Client: A phenylalanine sits in a glycine-rich loop of my target, an SRCR domain-containing protein from Clupeocephala, and I have a nanobody designed against that surface.

The target sequence is: PSSPAADGVVRLVGGDGPWEGRVEVFHRGDWGTVCDDRWSQQHADVVCRQLGYRGRAEVLLGGAFGQGVGPILLDDVHCQGSEASLLDCPHGIWGRTDCSHSEDVAVRCRGP

The starting nanobody is: EVQLVESGGGLVQAGGSLRLSCVASGIISSNGLMAWYRQPPGNERDWVATIYGRRINYADSVKGRFTVSRDNAKNTLYLQMNSLEPEDTATYYCWDNANRIWGQGTLVTVSS

Predicted complex (target, then binder):
Amino acid sequence: PSSPAADGVVRLVGGDGPWEGRVEVFHRGDWGTVCDDRWSQQHADVVCRQLGYRGRAEVLLGGAFGQGVGPILLDDVHCQGSEASLLDCPHGIWGRTDCSHSEDVAVRCRGP
Amino acid sequence: EVQLVESGGGLVQAGGSLRLSCVASGIISSNGLMAWYRQPPGNERDWVATIYGRRINYADSVKGRFTVSRDNAKNTLYLQMNSLEPEDTATYYCWDNANRIWGQGTLVTVSS
């Protein structure tokens, strides 16, 4: 397992390095993707700050790093931009979505 | 302000080909994310293909038939559509991620 029981840990998958990729979140033992519905600079900043990056982030809409597999765990995420982690943003019910993996959100972080 | 103008749509018989163009009338990033989407009559806008730097990704429904390319000197994104099927009938839209803008769309009708 990639993380011992730590809900809300995020990772970036499919990019050329750790600073970019499709956003995946860990929930109850599984990694899943996040729908890109209404994602903005504020959401990307929260994800990238959670990962230790300090620069201005960029939202990349579906398909930038290929489609994910497995569950789509989050939809309707509403970040103000100041949150310390993605799960601190209001969001819908885990796993409840009508999105497809063509809508998996990705980000590009900047900084260290 | 940046505008995107799609062209090249029209009526074509099944099995035929079309090339769509998306011309930007302002400053766009030469390596930024641009994408093609399509909206079939009476349906939601669906992702078709994305180009991001040297990465190109396609929706499964068009893989092998459609090819995206970019001519940075002409500020133009292309979509070469081969082996067209009636299910490809849609208004095709260009998306520029850095400026977060859509084009006005170009209608493709594939008749049997």

Consultant: All structures and outcomes here are computed, and none has been tested experimentally. Numbering is sequential along each chain. Each mutant is compared with the template, the best design so far.

Client: What does S29D do in the binder's CDR1?

Consultant: Predicted affinity is essentially unchanged. Neither serine nor aspartate keeps steady contact with the target, so the starting template stays.

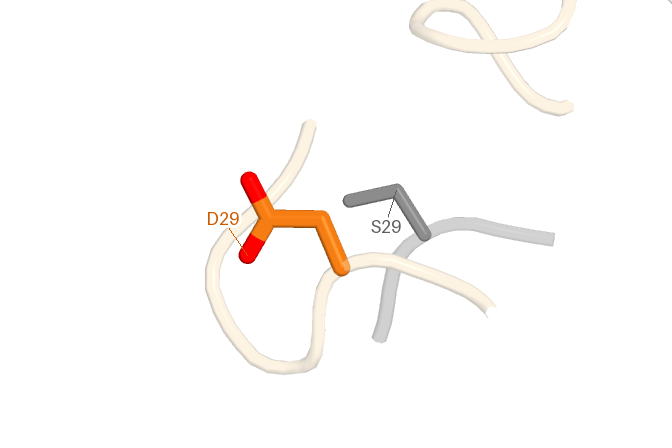
S29D, with the old side chain gray and the new one orange; target residues, blue in these close-ups, are too distant to appear. Throughout, dashed lines are the polar contacts of just the one model drawn; the discussion ignores those that don't recur across predictions.

Client: And L33M/Y52I/W95Y, spanning all three CDRs?

Consultant: The modelled interface deteriorates. In the template, L33 rests against target L60 and A64, and W95 against L61. Y52 lies on target L60 and F65, that phenylalanine, and hydrogen-bonds to R108. The mutant has no reliable placement, and no single replacement can be blamed.

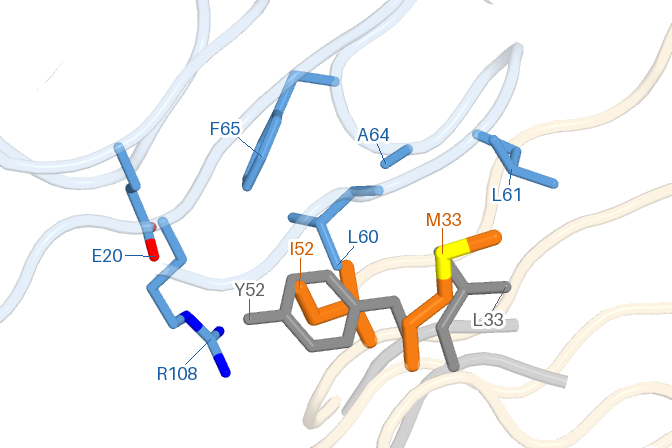
Y52I and L33M near target L60, L61, A64, F65 and R108.

Client: What about Y52I alone?

Consultant: Predicted affinity falls sharply, with no dependable pose. Isoleucine lacks both the broad ring and the hydroxyl, which probably costs the fit against target F65 and the bond to R108. The contacts don't explain why the triple mutant suffers less.

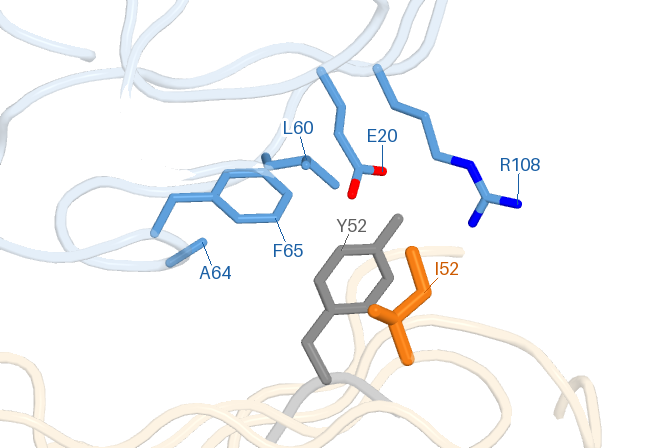
Y52I beside target L60, F65 and R108.

Client: How does L33I fare?

Consultant: It is computed to be strongly unfavorable, and the docking becomes uncertain. Isoleucine is just as hydrophobic but branches nearer the backbone, so the spot by target L60 and A64 seems to select for shape.

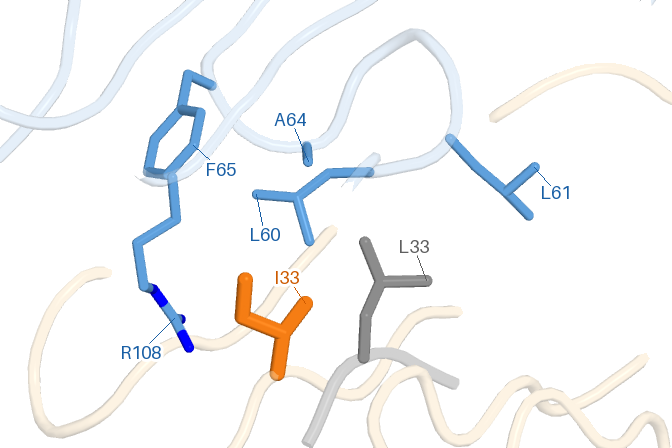
L33I beside target L60, L61 and A64.

Client: And I56L, in CDR2?

Consultant: Predicted affinity rises, making this the template. Neither residue steadily touches the target. However, the binder's framework W47 now meets target G62 and hydrogen-bonds to its backbone, while binder N97 gains contact with L60. The effect appears indirect, perhaps a resettling of CDR2.

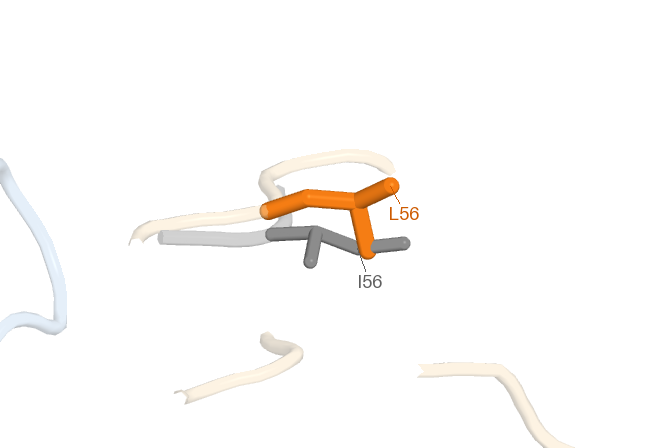
I56L, with no target residue near enough to draw.

Client: What happens with T50N/Y52R/R55G?

Consultant: The modelled interface deteriorates severely, leaving no trustworthy pose. Along with the Y52 ring, the binder gives up T50, bonded to the target's G62 backbone, and R55, which bonds to the G14 backbone, touches G15 and F65, and forms a salt bridge with D16. Their separate costs are unknown.

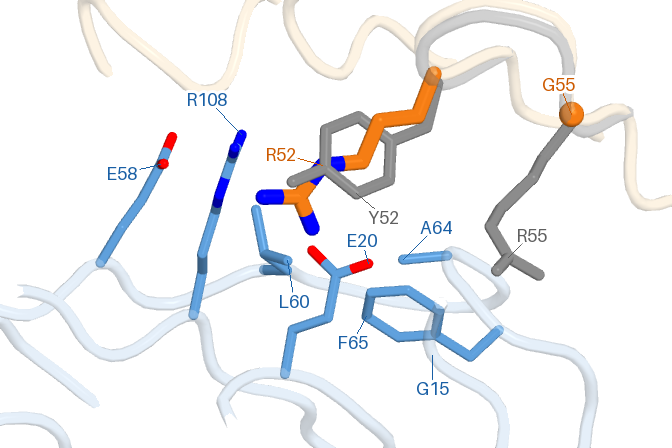
Y52R and R55G, laid onto the template's pose, near target G15, L60, F65 and R108.

Client: What does N97Q do in CDR3?

Consultant: Predicted affinity falls steeply. N97 hydrogen-bonds to target E58 and the V59 backbone and leans on L60. Glutamine carries the same amide one carbon farther out, plausibly overshooting, though the pose is too uncertain to tell.

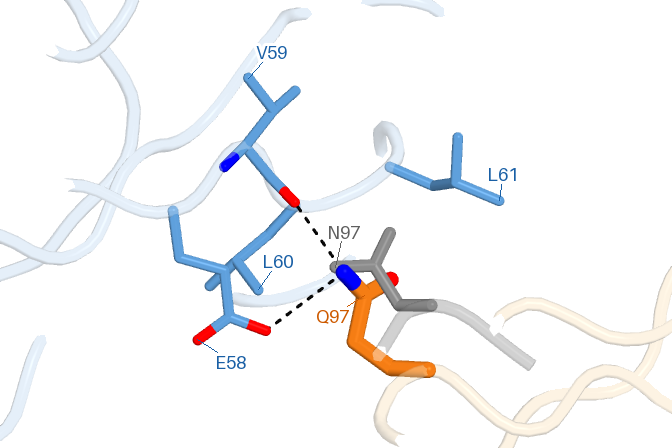
N97Q beside target E58, V59, L60 and L61.

Client: And T50S/R54H/A98S?

Consultant: The modelled interface improves greatly, and this becomes the template. Binder position 50 shifts its hydrogen bond from the target's G62 backbone to that of G63. Binder L33 gains target L61 and G62, and binder A35 also reaches G62, although N57 loses a bond to G63 and N97 loses E58 and L60. Position 54 has no steady contact either way, and 98 only gives up a faint brush with E58. Dropping threonine's methyl may let the loop sit closer, but this mutant alone cannot assign credit.

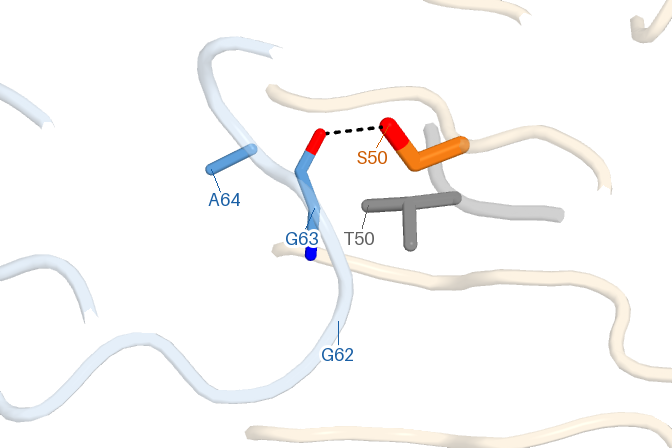
T50S beside target G62, G63 and A64.

Client: How does N97Q behave in this template?

Consultant: Again it is computed to be highly unfavorable. Here N97 bonds to the backbone of both target V59 and L61. Glutamine keeps V59 and touches L60 but drops the L61 bond, and binder L33 loses L60, L61 and G62. The longer side chain seems to disturb the neighboring fit.

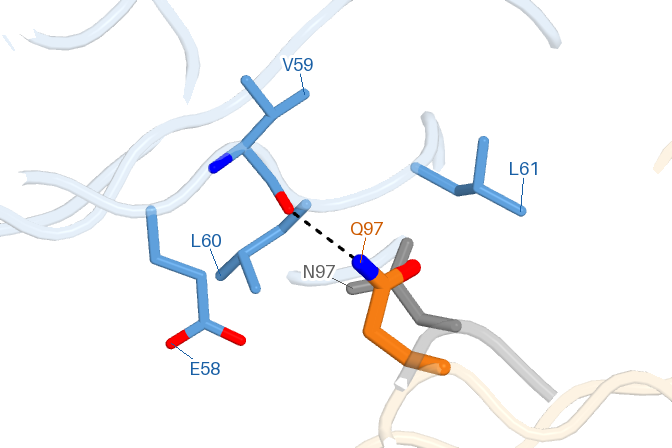
N97Q in the updated template, near target E58, V59, L60 and L61.

Client: What about R55K?

Consultant: Predicted affinity holds about level, so the template keeps arginine. Lysine preserves the salt bridge to target D16 and the contacts with G15 and F65, losing the G14 backbone bond. A long, positive side chain appears to be enough.

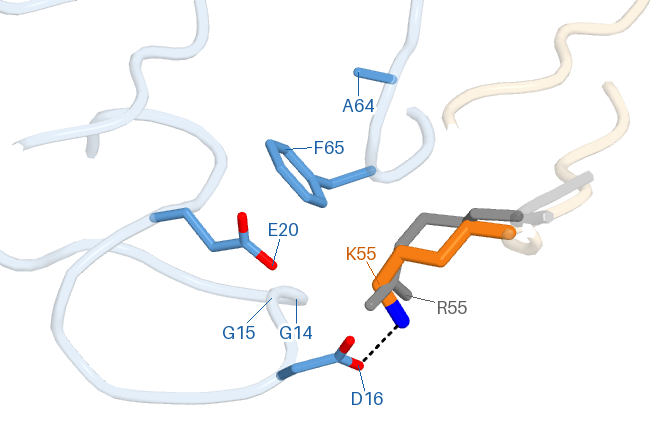
R55K beside target G14, G15, D16 and F65.

Client: And L33Q/W95N/N97W?

Consultant: That combination is computed to be very unfavorable, with no credible pose. All three original residues engage target L61, W95 through both side-chain contact and a bond to its backbone. Making two nonpolar residues polar while enlarging the amide position probably dismantles that grip.

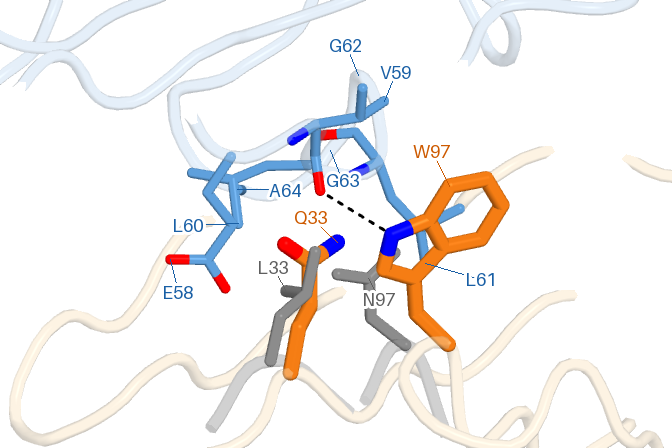
L33Q and N97W along target E58 to A64.

Client: What comes of L33E/R55Y/N97S?

Consultant: Predicted affinity falls a long way, and the placement is unresolved. The mutant puts a charge near the target's leucines, removes the positive partner of D16, and shortens the residue bonding to V59 and L61. Any of these could contribute.

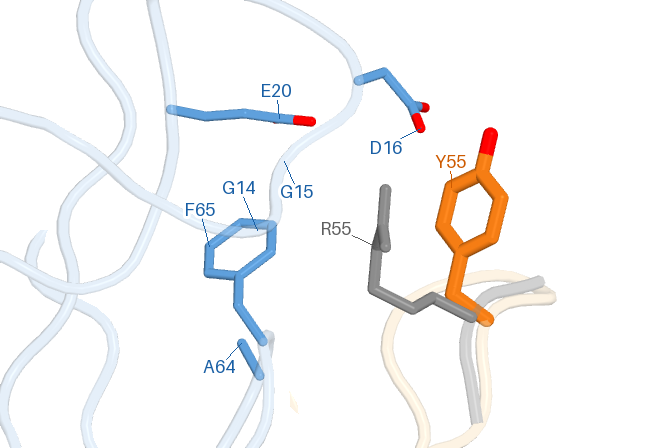
R55Y, laid onto the template's pose, near target G14, G15, D16 and F65.

Client: How about S50Q?

Consultant: The modelled interface deteriorates badly, and no pose is convincing. S50 bonds directly to the target's G63 backbone. Glycine has no side chain to keep a partner at a distance, so there is probably little room for glutamine.

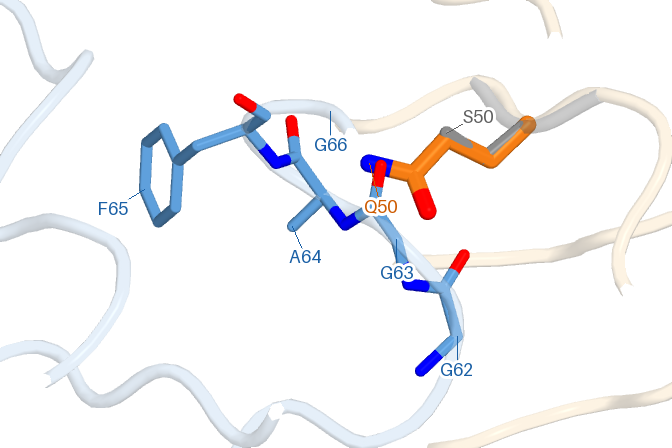
S50Q, laid onto the template's pose, near target G62 to G66.

Client: And going back, with S50T?

Consultant: Predicted affinity falls substantially. The hydrogen bond returns from target G63 to G62. Binder Y37, N57 and N97 gain bonds to G62, G63 and E58 respectively, yet L33 loses L61 and G62, and A35 loses G62. This isolates serine as important to the earlier gain, and suggests that a close fit outweighs extra hydrogen bonds here.

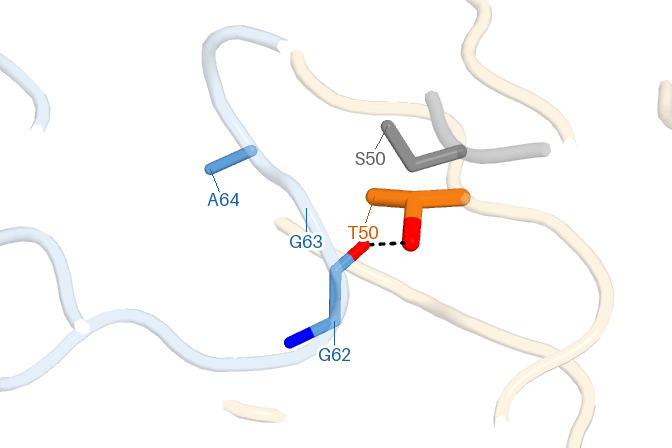
S50T beside target G62, G63 and A64.

Client: What does S29D/L33P/S50T give?

Consultant: It is computed to be deeply unfavorable and lacks a settled pose. S29 has no steady contact to lose, but S50T is costly alone, and proline at 33 removes leucine's reach across the target loop while constraining the binder's backbone.

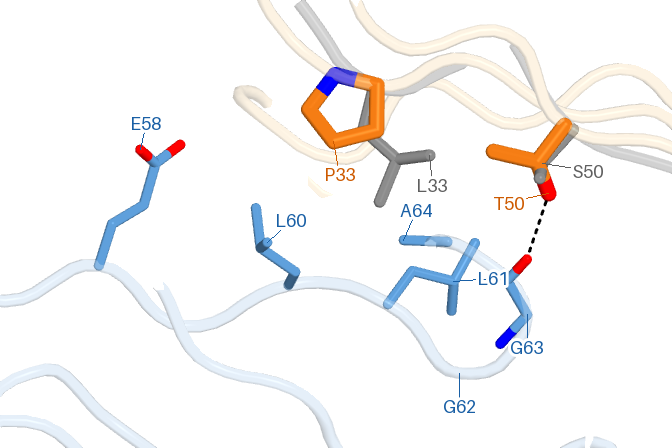
L33P and S50T near target L60 to A64.

Client: And L33F/Y52F/N57S?

Consultant: The modelled interface deteriorates drastically, with no reliable docking. In this template, Y52 bonds to target E58 and covers L60, A64 and F65, while N57 bonds to the A64 backbone and touches F65 and G66. The lost hydroxyl, the shorter residue at 57 and the added bulk at 33 cannot be separated.

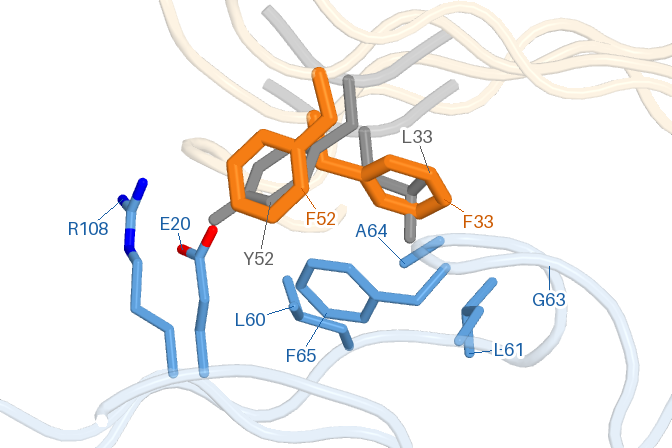
Y52F and L33F near target L60, L61, A64 and F65.

Client: What about L33A/S50T/H54R?

Consultant: Predicted affinity falls heavily, and the pose is indeterminate. Alanine is probably too short to span target L60, L61, G62 and A64, but S50T could account for a large loss by itself. Binder H54 has no steady contact to give up.

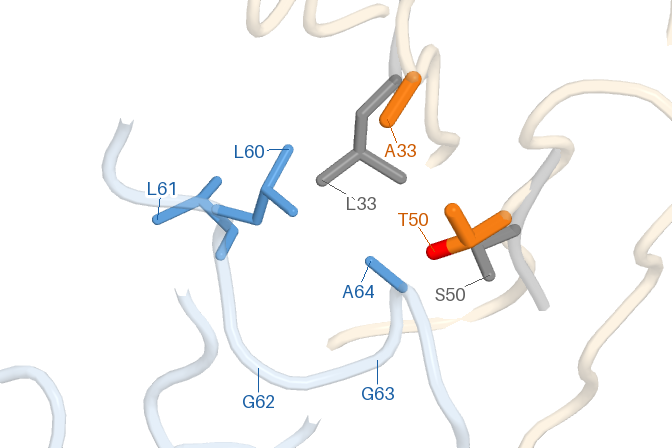
L33A and S50T near target L60 to A64.

Client: How does L33Y do?

Consultant: It is computed to be markedly unfavorable, without a believable pose. A rigid ring with a polar tip likely crowds the space that leucine fills between target L60 and A64. As with isoleucine, shape seems to matter.

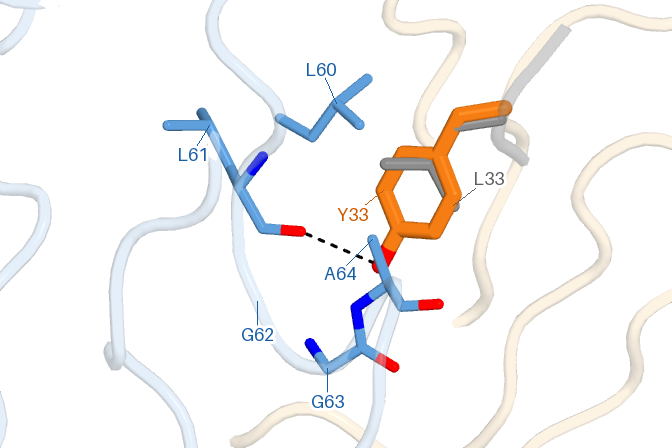
L33Y beside target L60, L61, G62 and A64.

Client: And Y52D?

Consultant: The modelled interface deteriorates profoundly, and the nanobody has no clear placement. Aspartate removes the ring from target L60, A64 and F65, and its negative charge may repel E58, which tyrosine hydrogen-bonds to.

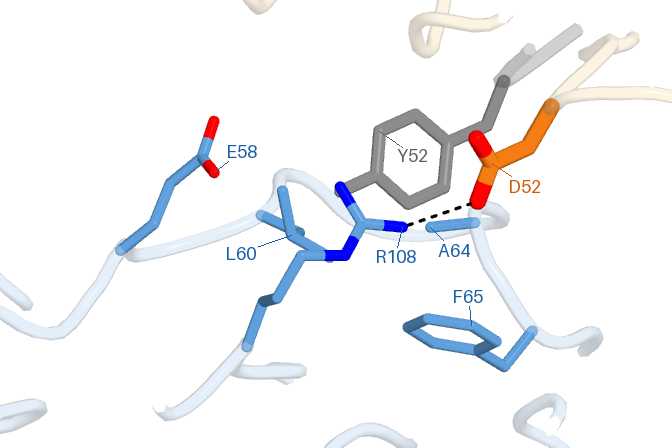
Y52D near target E58, L60, F65 and R108.

Client: Which design comes out best overall?

Consultant: The one carrying T50S/R54H/I56L/A98S. Its modelled interface is confident, and its predicted affinity is far above that of the starting design.

Its sequence is: EVQLVESGGGLVQAGGSLRLSCVASGIISSNGLMAWYRQPPGNERDWVASIYGHRLNYADSVKGRFTVSRDNAKNTLYLQMNSLEPEDTATYYCWDNSNRIWGQGTLVTVSS

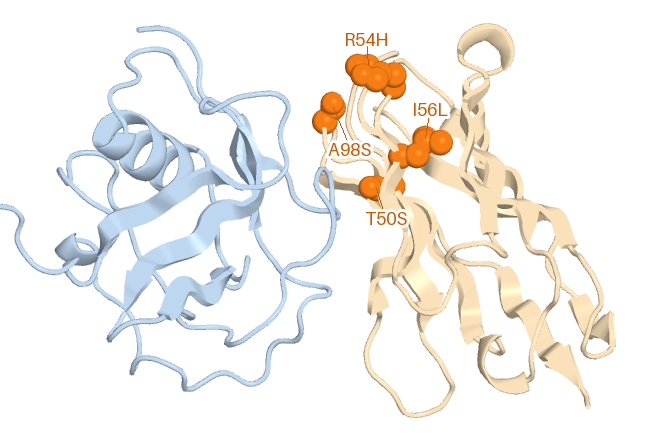
The final complex, with the target pale blue, the binder pale orange and the changed side chains as orange spheres.

Client: So what does this target want from a binder?

Consultant: The predictions favor a close fit around target V59 to G66, combining nonpolar contact with hydrogen bonds to the backbone. On the binder, that means leucine at 33, a small serine at 50 against G63, tyrosine at 52 over L60 and F65, and asparagine at 97 for the V59 and L61 backbone. Position 55 takes arginine or lysine opposite D16, and leucine is preferred at 56 despite having no steady contact.

Binder W47, N57 and W95 also carry the modelled interface, supported by A35, Y37 and R100, though none is varied alone. Position 29 tolerates aspartate. The predictions argue against reshaping or enlarging 33, adding bulk at 50, removing the ring at 52, or lengthening 97, where even one extra carbon is costly.